Swapping side chains on a minibinder for a DinB superfamily protein

The target is a DinB superfamily protein from the Terrabacteria group.

Target sequence: MSSETGALLASLGDQRKHILGALDGLDEDALRRPVLPSGWNCLGLVRHLSLDVERLWFRVVTAGRPDLLVPGDAWHADDQPAAAVLDGYRQEIAAADAVIAATPLDRAPAWWPDDAFGDWRLADLRETILHVITETATHAGHLDAARELLDGHRWLVLT

Starting binder sequence: SGYVSFFKLRKLRKLVKEIEEKFDDPEMVKALEDLLDAVRMSPSLSRKEVARALRGLIAKAKNPEERKIIERMLEIVKSPKMVFLGDFDENQ

The predicted pose of the binder on its target:
């Protein structure tokens, strides 16, 4: 593994740990309670990260597996146990890491969702990892705000 | 509820292509494409903010049929599920 790949994975790993850590100790009811006007709940956000982010960018786009796409609204987690949603995220992380470890950073997407993003493209895996880091970090911030509203707890990476 | 999912973005993009193909309204097409690009570029852009932008564009539609398509886009964004527009597609 190159030192660059290792640095990108460490940064992405920190964000993924933040997502799960921000939810640690919340019960099922709290995980499903929307506390922000935007209307999402924590489990919906995690399912979105699993399917629209980890699976989409690494397994589908980078590895060329559009057969893995699941139709529907990824944010809708109402008919799954909380444990299954959280474990699904861990499974997508493990599968994504296997794709990243097997792929050069300058490898172009094997497949692209031509009907979703207009002319926008990611040139290679390096840009793809940076895009996923950015989205995961933004949603980690959303979870920090939601956690504080749910029970006053603050999960901070540096405290 | 929350933010726009990948499959919702796909449905929205298809509706913009329908407008482009059926109507001569390049300003509307550009405005809709810019909105969908903003959804991609900003994961903090909520469904409610996207809905607000779509309501503004509905008010600017020159044609009742164009307006109906943008109203379908608004319904997709507001729905907690994607089942009522192309519900057979979601189950396939």
């Amino acid at each position: 593994m190159s030192s660059e790949t290792g640095a990108l994975l460490a940064s992405l790993g920190d964000q993924r740990k933040h997502i799960l850590g921000a939810l640690d100790g919340l019960d099922e009811d709290a995980l499903r309670r929307p506390v922000l006007p935007s209307g999402w709940n924590c489990l919906g956000l995690v399912r979105h990260l699993s399917l629209d982010v980890e699976r989409l960018w690494f397994r589908v786009v980078t590895a060329g597996r559009p057969d893995l796409l699941v139709p529907g609204d990824a944010w809708h987690a109402d008919d799954q146990p909380a444990a299954a949603v959280l474990d699904g995220y861990r499974q997508e992380i493990a599968a994504a890491d296997a794709v990243i470890a097997a792929t050069p950073l300058d490898r172009a997407p094997a497949w692209w969702p031509d009907d979703a993003f207009g002319d926008w493209r990611l040139a290679d895996l390096r840009e793809t990892i940076l895009h996923v880091i950015t989205e995961t970090a933004t949603h980690a911030g959303h979870l920090d705000a939601a956690r504080e509203l749910l029970d006053g707890h603050r999960w901070l990476v540096l405290t | 509820s929350g933010y726009v999912s990948f499959f919702k973005l796909r449905k929205l993009r298809k509706l913009v292509k329908e407008i482009e193909e059926k109507f001569d309204d390049p300003e509307m097409v550009k405005a809709l494409e810019d909105l969908l690009d903003a959804v991609r570029m900003s994961p903090s852009l909520s469904r409610k903010e996207v809905a607000r932008a779509l309501r503004g564009l509905i008010a600017k539609a020159k044609n009742p049929e164009e307006r109906k398509i943008i109203e379908r886009m608004l319904e997709i964004v507001k729905s907690p599920k994607m089942v009522f527009l192309g519900d057979f597609d979601e189950n396939q």

Every structure here is a computed model, and every binding outcome is a prediction drawn from the modeled interface, not a measurement.

1. The first variant is F7->L + M82->F. Binder F7 rests against target L69, V70 and P71, while binder M82 only grazes target G72 and D73. Once these swaps are made, the predicted interaction with the target is severely undermined. The model cannot place the binder reliably, so there are no new contacts to interpret and neither swap can be singled out. The starting design remains the parent sequence.

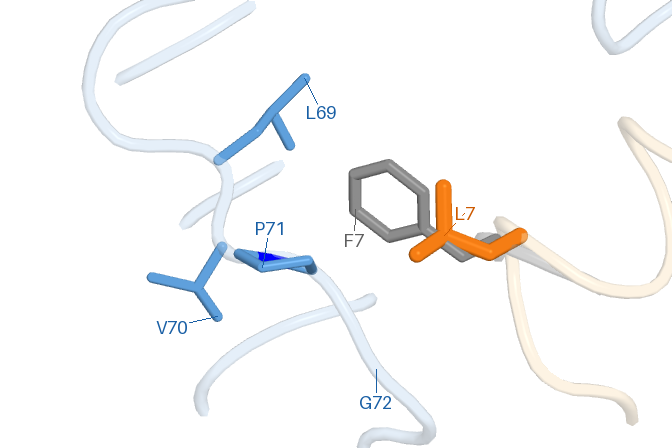
F7->L beside target L69, V70, P71 and G72, with the old side chain gray, the new one orange and target residues blue. These views use one predicted model apiece and draw its polar contacts as dashes; the text counts only contacts that most of the models share.

2. Y3->F removes one hydroxyl group. Binder Y3 nestles among target W40, W75, H139 and H142, hydrogen bonding to W40 and H142 and, through its backbone, to W75. This variant shows a gain in predicted affinity and becomes the parent sequence. F3 gives up the side-chain hydrogen bonds but keeps the ring contacts and the backbone bond, and binder L9 now reaches target A116. Burying a hydroxyl means stripping away its water, and those hydrogen bonds may not have repaid the cost.

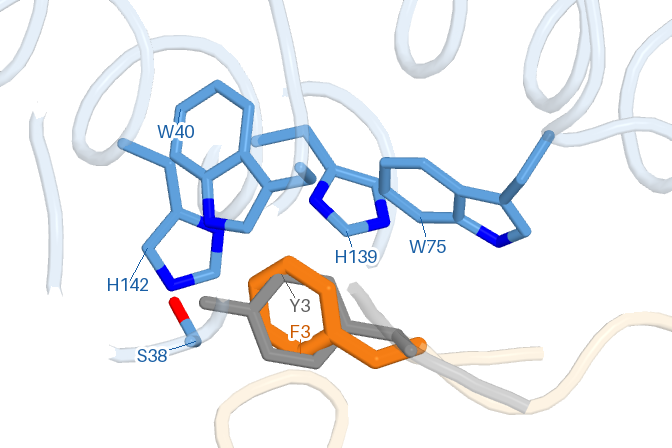
Y3->F with target S38, W40, W75, H139 and H142.

3. In S1->R + R47->V, the outgoing serine brushes target H48, H131 and E135, and the outgoing arginine leans on target W75. What the pair does to predicted binding is weaken it, so the parent sequence stands. R1 only skims target G39 and W75, and V47 finds no lasting partner. Binder G2 loses its backbone hydrogen bonds to target H48 and E135, and binder F3 loses its own to W75. A loosened N-terminus is a plausible cause, though either swap could be responsible.

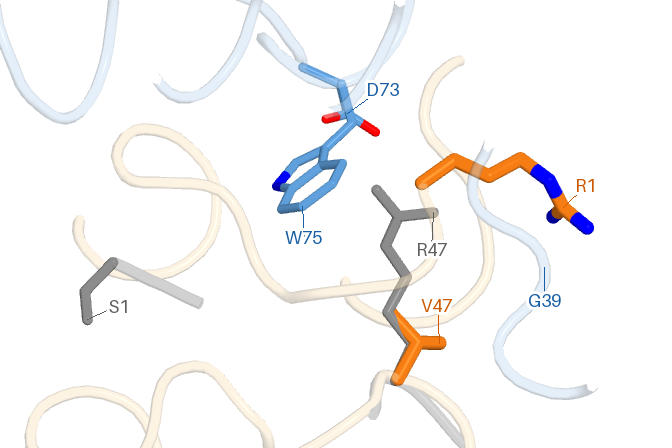
S1->R + R47->V near target G39, D73 and W75, with the old binder laid onto the new pose.

4. F3->A removes the binder ring that sits among target W40, W75, H139 and H142. Predicted binding under this swap is impaired, and it is dropped. A3 makes only slight contact with W75. New salt bridges from binder R10 and K17 to target D114 and D115 do not make up the difference, probably because a methyl group leaves much of the aromatic pocket empty.

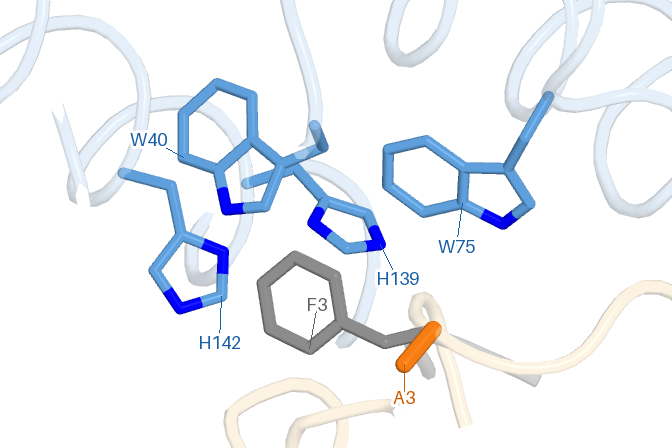
F3->A with target W40, W75, H139 and H142.

5. Next comes F7->E + F88->Y. Binder F7 lies along target L69, V70 and P71, and binder F88 has no consistent partner. Given these swaps, predicted binding rises, and both enter the parent sequence. E7 settles against target G72, while Y88 still has no stable contact. Glutamate may suit this loop's exposed backbone, but the contacts do not clearly explain the gain, and the credit belongs to the pair.

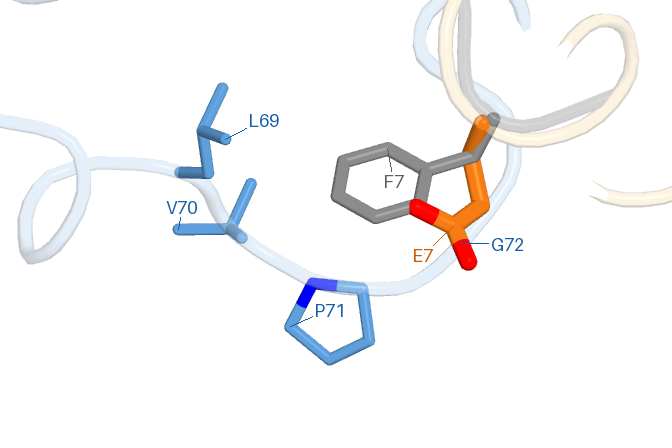
F7->E with target L69, V70, P71 and G72.

6. S44->R + R47->Q replaces a binder serine that grazes target T138 and H142, and a binder arginine that now forms a salt bridge with target D73. With both in place, the modeled interaction is preserved at about the level of the parent sequence, which is kept. R44 makes a salt bridge with target E135, Q47 hardly reaches D73, and binder G2 loses its bonds to target H48 and E135. The gains and losses appear to cancel.

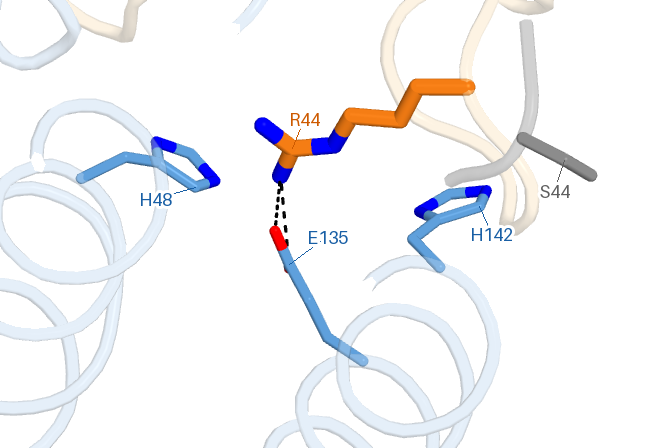
S44->R with target H48, E135 and H142.

7. K8->L changes a binder lysine that lies against target D73 and pairs with its charge. The variant shows a large loss in predicted affinity and is set aside. L8 makes no lasting contact, the binder shifts, and its F3 comes away from target W40 and W75. Leucine cannot pair with a carboxylate, so the result suggests that this salt bridge helps hold the binder's first helix in position.

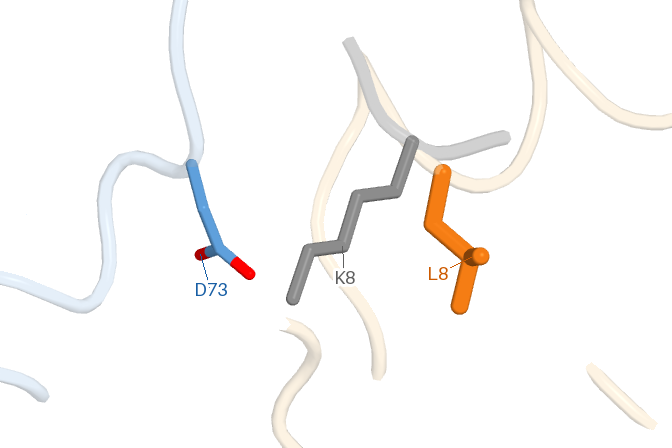
K8->L with target D73.

8. The next variant is F6->I + S44->L. Binder F6, in the first helix, fits among target D52, L56, L69, P113, A116 and F117, with a backbone hydrogen bond to D52. Binder S44 lightly touches target T138 and H142. The predicted effect is to weaken binding sharply, and neither swap is kept. No trustworthy placement emerges. Losing such a well-surrounded ring is a reasonable suspect, but this variant cannot separate the two swaps.

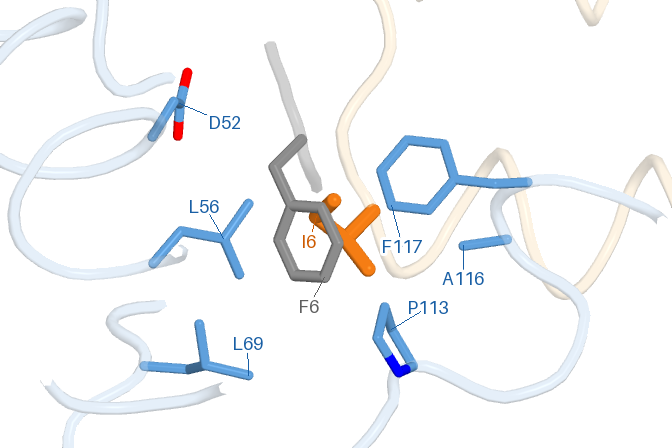
F6->I with target D52, L56, L69, P113, A116 and F117.

9. K8->F puts an aromatic ring in place of the binder lysine that bridges to target D73. Binding under this swap is predicted to be impaired, and the lysine stays. F8 does touch D73, but the salt bridge is gone, the binder shifts, and its F3 again leaves target W40 and W75. The ring's contact may explain why it costs less than leucine, yet both results point to a need for charge.

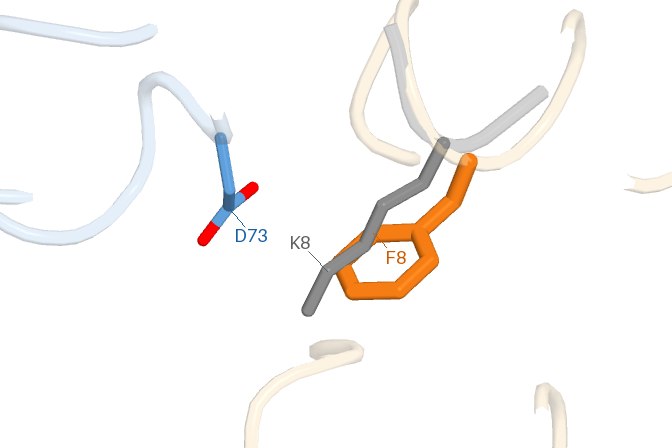
K8->F with target D73.

10. F6->I now appears alone, replacing the binder ring surrounded by target D52, L56, L69, P113, A116 and F117. Predicted binding drops steeply, leaving the parent sequence unchanged. I6 keeps the backbone bond and the contacts with D52, L56 and F117, but loses L69, P113 and A116. Being hydrophobic is evidently not enough: the shorter, branched isoleucine seems unable to span the pocket. This swap could by itself account for the loss in variant 8.

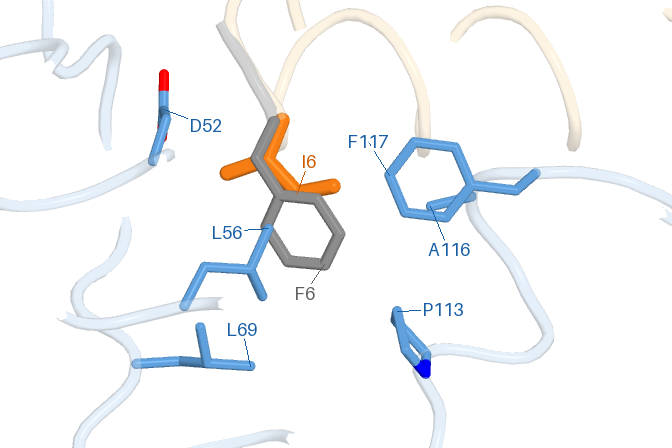
F6->I on its own, with target D52, L56, L69, P113, A116 and F117.

11. R13->S shortens a side chain in the binder's first helix that rests on target F117. Once it is made, the predicted interaction is undermined, so R13 is retained. S13 hydrogen bonds to the backbone of target A116 but no longer covers F117, and binder R40 loses contact with target W120. Arginine's long side chain probably supplies surface contact that a small polar residue cannot replace.

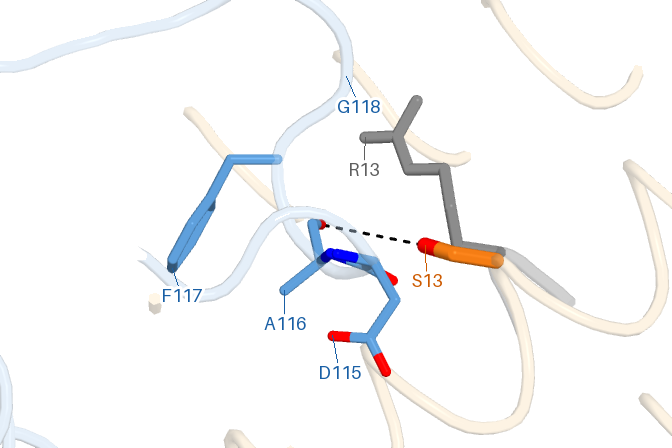
R13->S with target D115, A116, F117 and G118.

12. In S1->H + F3->M, binder S1 starts out skimming target H48, H131 and E135. Binder F3 contacts target W40, W75 and H142, with a backbone bond to W75. The variant shows essentially no change in predicted affinity and is not carried forward. M3 reproduces those contacts. H1 lies against target D52 and F117 and hydrogen bonds with D52 and E135, while binder G2 loses its bond to E135. Methionine seems bulky enough to stand in for the ring, although H1 could be masking a cost.

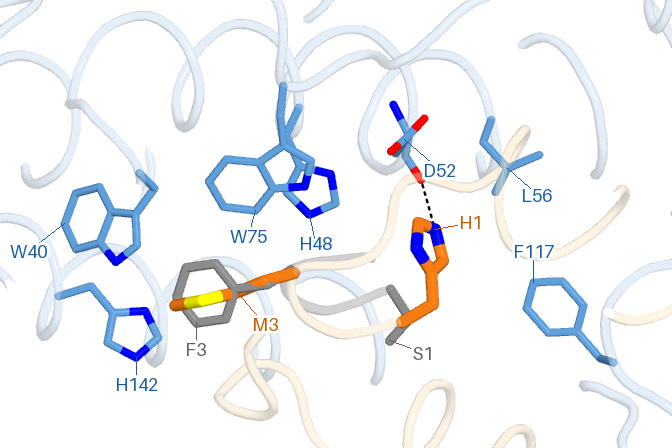
S1->H + F3->M with target W40, H48, D52, L56, W75, F117 and H142.

13. R10->K + S79->T makes two conservative swaps. Binder R10 lies against target D115 and A116 and forms a salt bridge with D115, while binder S79 grazes target D73. Together they weaken predicted binding greatly, and the parent sequence stands. T79 behaves much like the serine, but K10 keeps only the A116 contact. The missing salt bridge is the likelier cause, since lysine has the charge of arginine without its reach, but neither swap is tested alone.

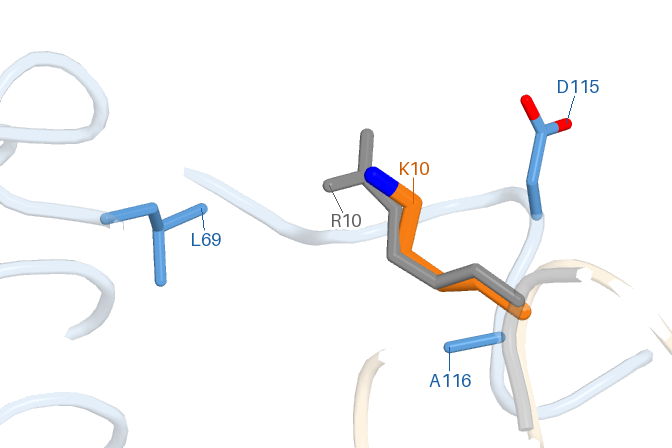
R10->K with target L69, D115 and A116.

14. S5->N + F6->I alters two neighbors. Binder S5 touches and hydrogen bonds to target D73, and binder F6 fills the pocket between target D52, L56, L69, P113, A116 and F117. Modeled binding is badly impaired, and both swaps are discarded. The binder shifts, N5 bonds to the backbone of target G72, and I6 touches only L56, P113 and A116. F6->I is very costly alone, so this says little about asparagine except that it offers no rescue.

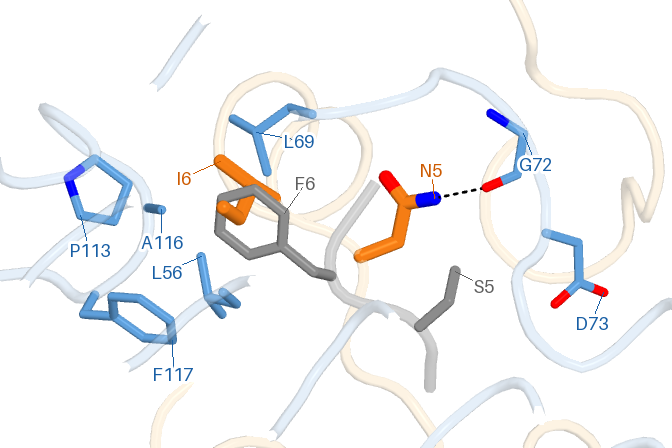
S5->N + F6->I with target L56, L69, G72, D73, P113, A116 and F117.

15. S79->D adds a negative charge to a binder loop, where the serine makes only glancing contact with target D73. Given this swap, predicted binding rises, and D79 joins the parent sequence. D79 has no steady partner, but the binder shifts. Its K14 gains a salt bridge with target D115, its K81 backbone bonds to target H76, and its F3 trades target W40, W75 and H142 for T138. The benefit seems indirect, and the contacts do not show how aspartate brings it about.

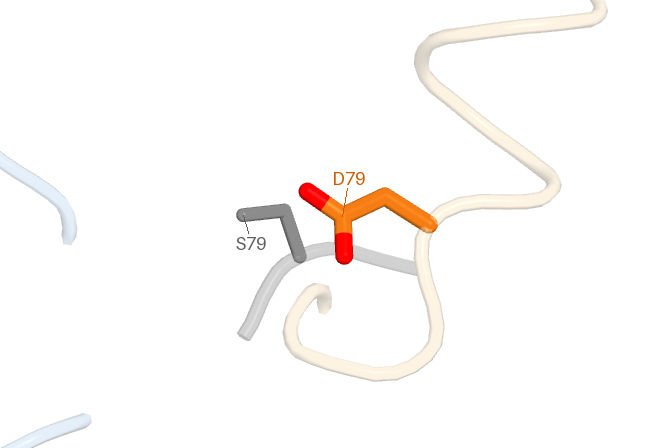
S79->D, with no target residue close enough to be drawn.

16. D87->S changes a residue in the binder's C-terminal loop that rests against target S38. The predicted interaction is preserved at roughly the same level, and the parent sequence keeps D87. S87 touches both target P37 and S38, while binder F3 loses its backbone bond to target W75 and binder K14 its salt bridge. The negative charge at position 87 appears to matter little.

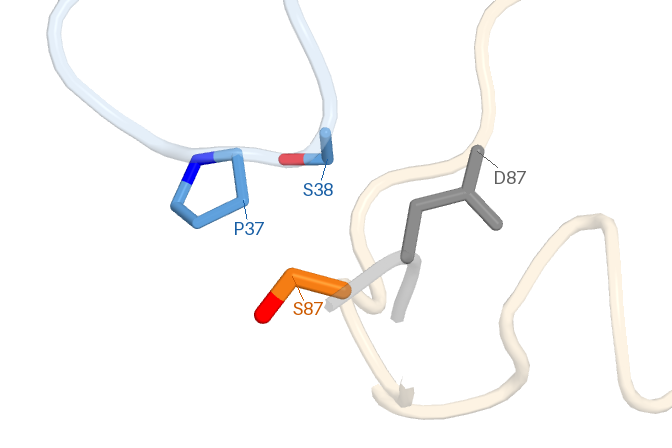
D87->S with target P37 and S38.

17. L85->P replaces a binder loop leucine that now sits against target W40, W75 and H142, the residues binder F3 left behind. This variant shows a gain in predicted affinity and is kept. P85 holds those contacts, adds target H139, and makes backbone hydrogen bonds to target S38 and W40. Binder D87 also gains a backbone bond with S38. Proline likely stiffens the loop in a shape that fits, while presenting its ring to the aromatic side chains.

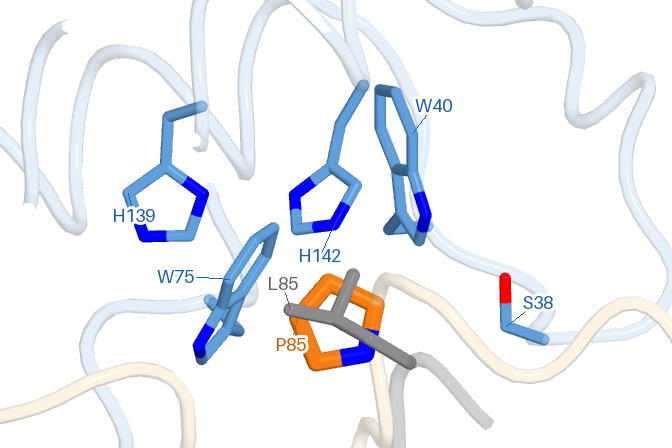
L85->P with target S38, W40, W75, H139 and H142.

The best design overall carries Y3->F + F7->E + S79->D + L85->P + F88->Y. It is predicted to bind far better than the starting design, and its interface is modeled with confidence.

Final binder sequence: SGFVSFEKLRKLRKLVKEIEEKFDDPEMVKALEDLLDAVRMSPSLSRKEVARALRGLIAKAKNPEERKIIERMLEIVKDPKMVFPGDYDENQ

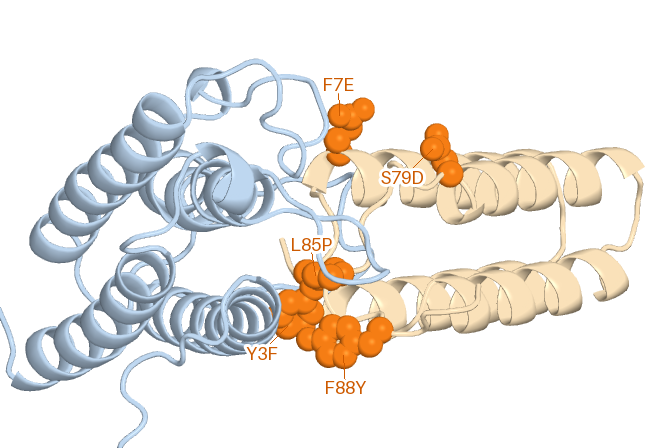
The whole final complex, with the target pale blue, the binder pale orange and the side chains that differ from the start as orange spheres.

The predictions favor a binder that fills two pockets. The one lined by target L56, L69, P113, A116 and F117 prefers phenylalanine to isoleucine at binder position 6. The aromatic one, formed by target W40, W75, H139 and H142, ends up holding binder P85, with binder V83 alongside. Position 3 does well with a bulky nonpolar side chain, which in the final model lies against target E135, T138 and H139.

Around these pockets, the models favor long, positively charged binder side chains: K8 paired with target D73, R13 over target F117, and probably R10 paired with target D115. Backbone hydrogen bonds secure the binder's N-terminal stretch to target H48, D52, W75 and E135, and its C-terminal loop to target S38 and W40. Glutamate at binder position 7, tested only alongside Y88, and aspartate at position 79 are also favored, for less clear reasons.

The predictions argue against shrinking binder positions 3, 6 or 13, making position 8 hydrophobic, or assuming that a similar side chain will do the same job. A new hydrogen bond or salt bridge is no guarantee of a better predicted interface when existing contacts are lost along the way.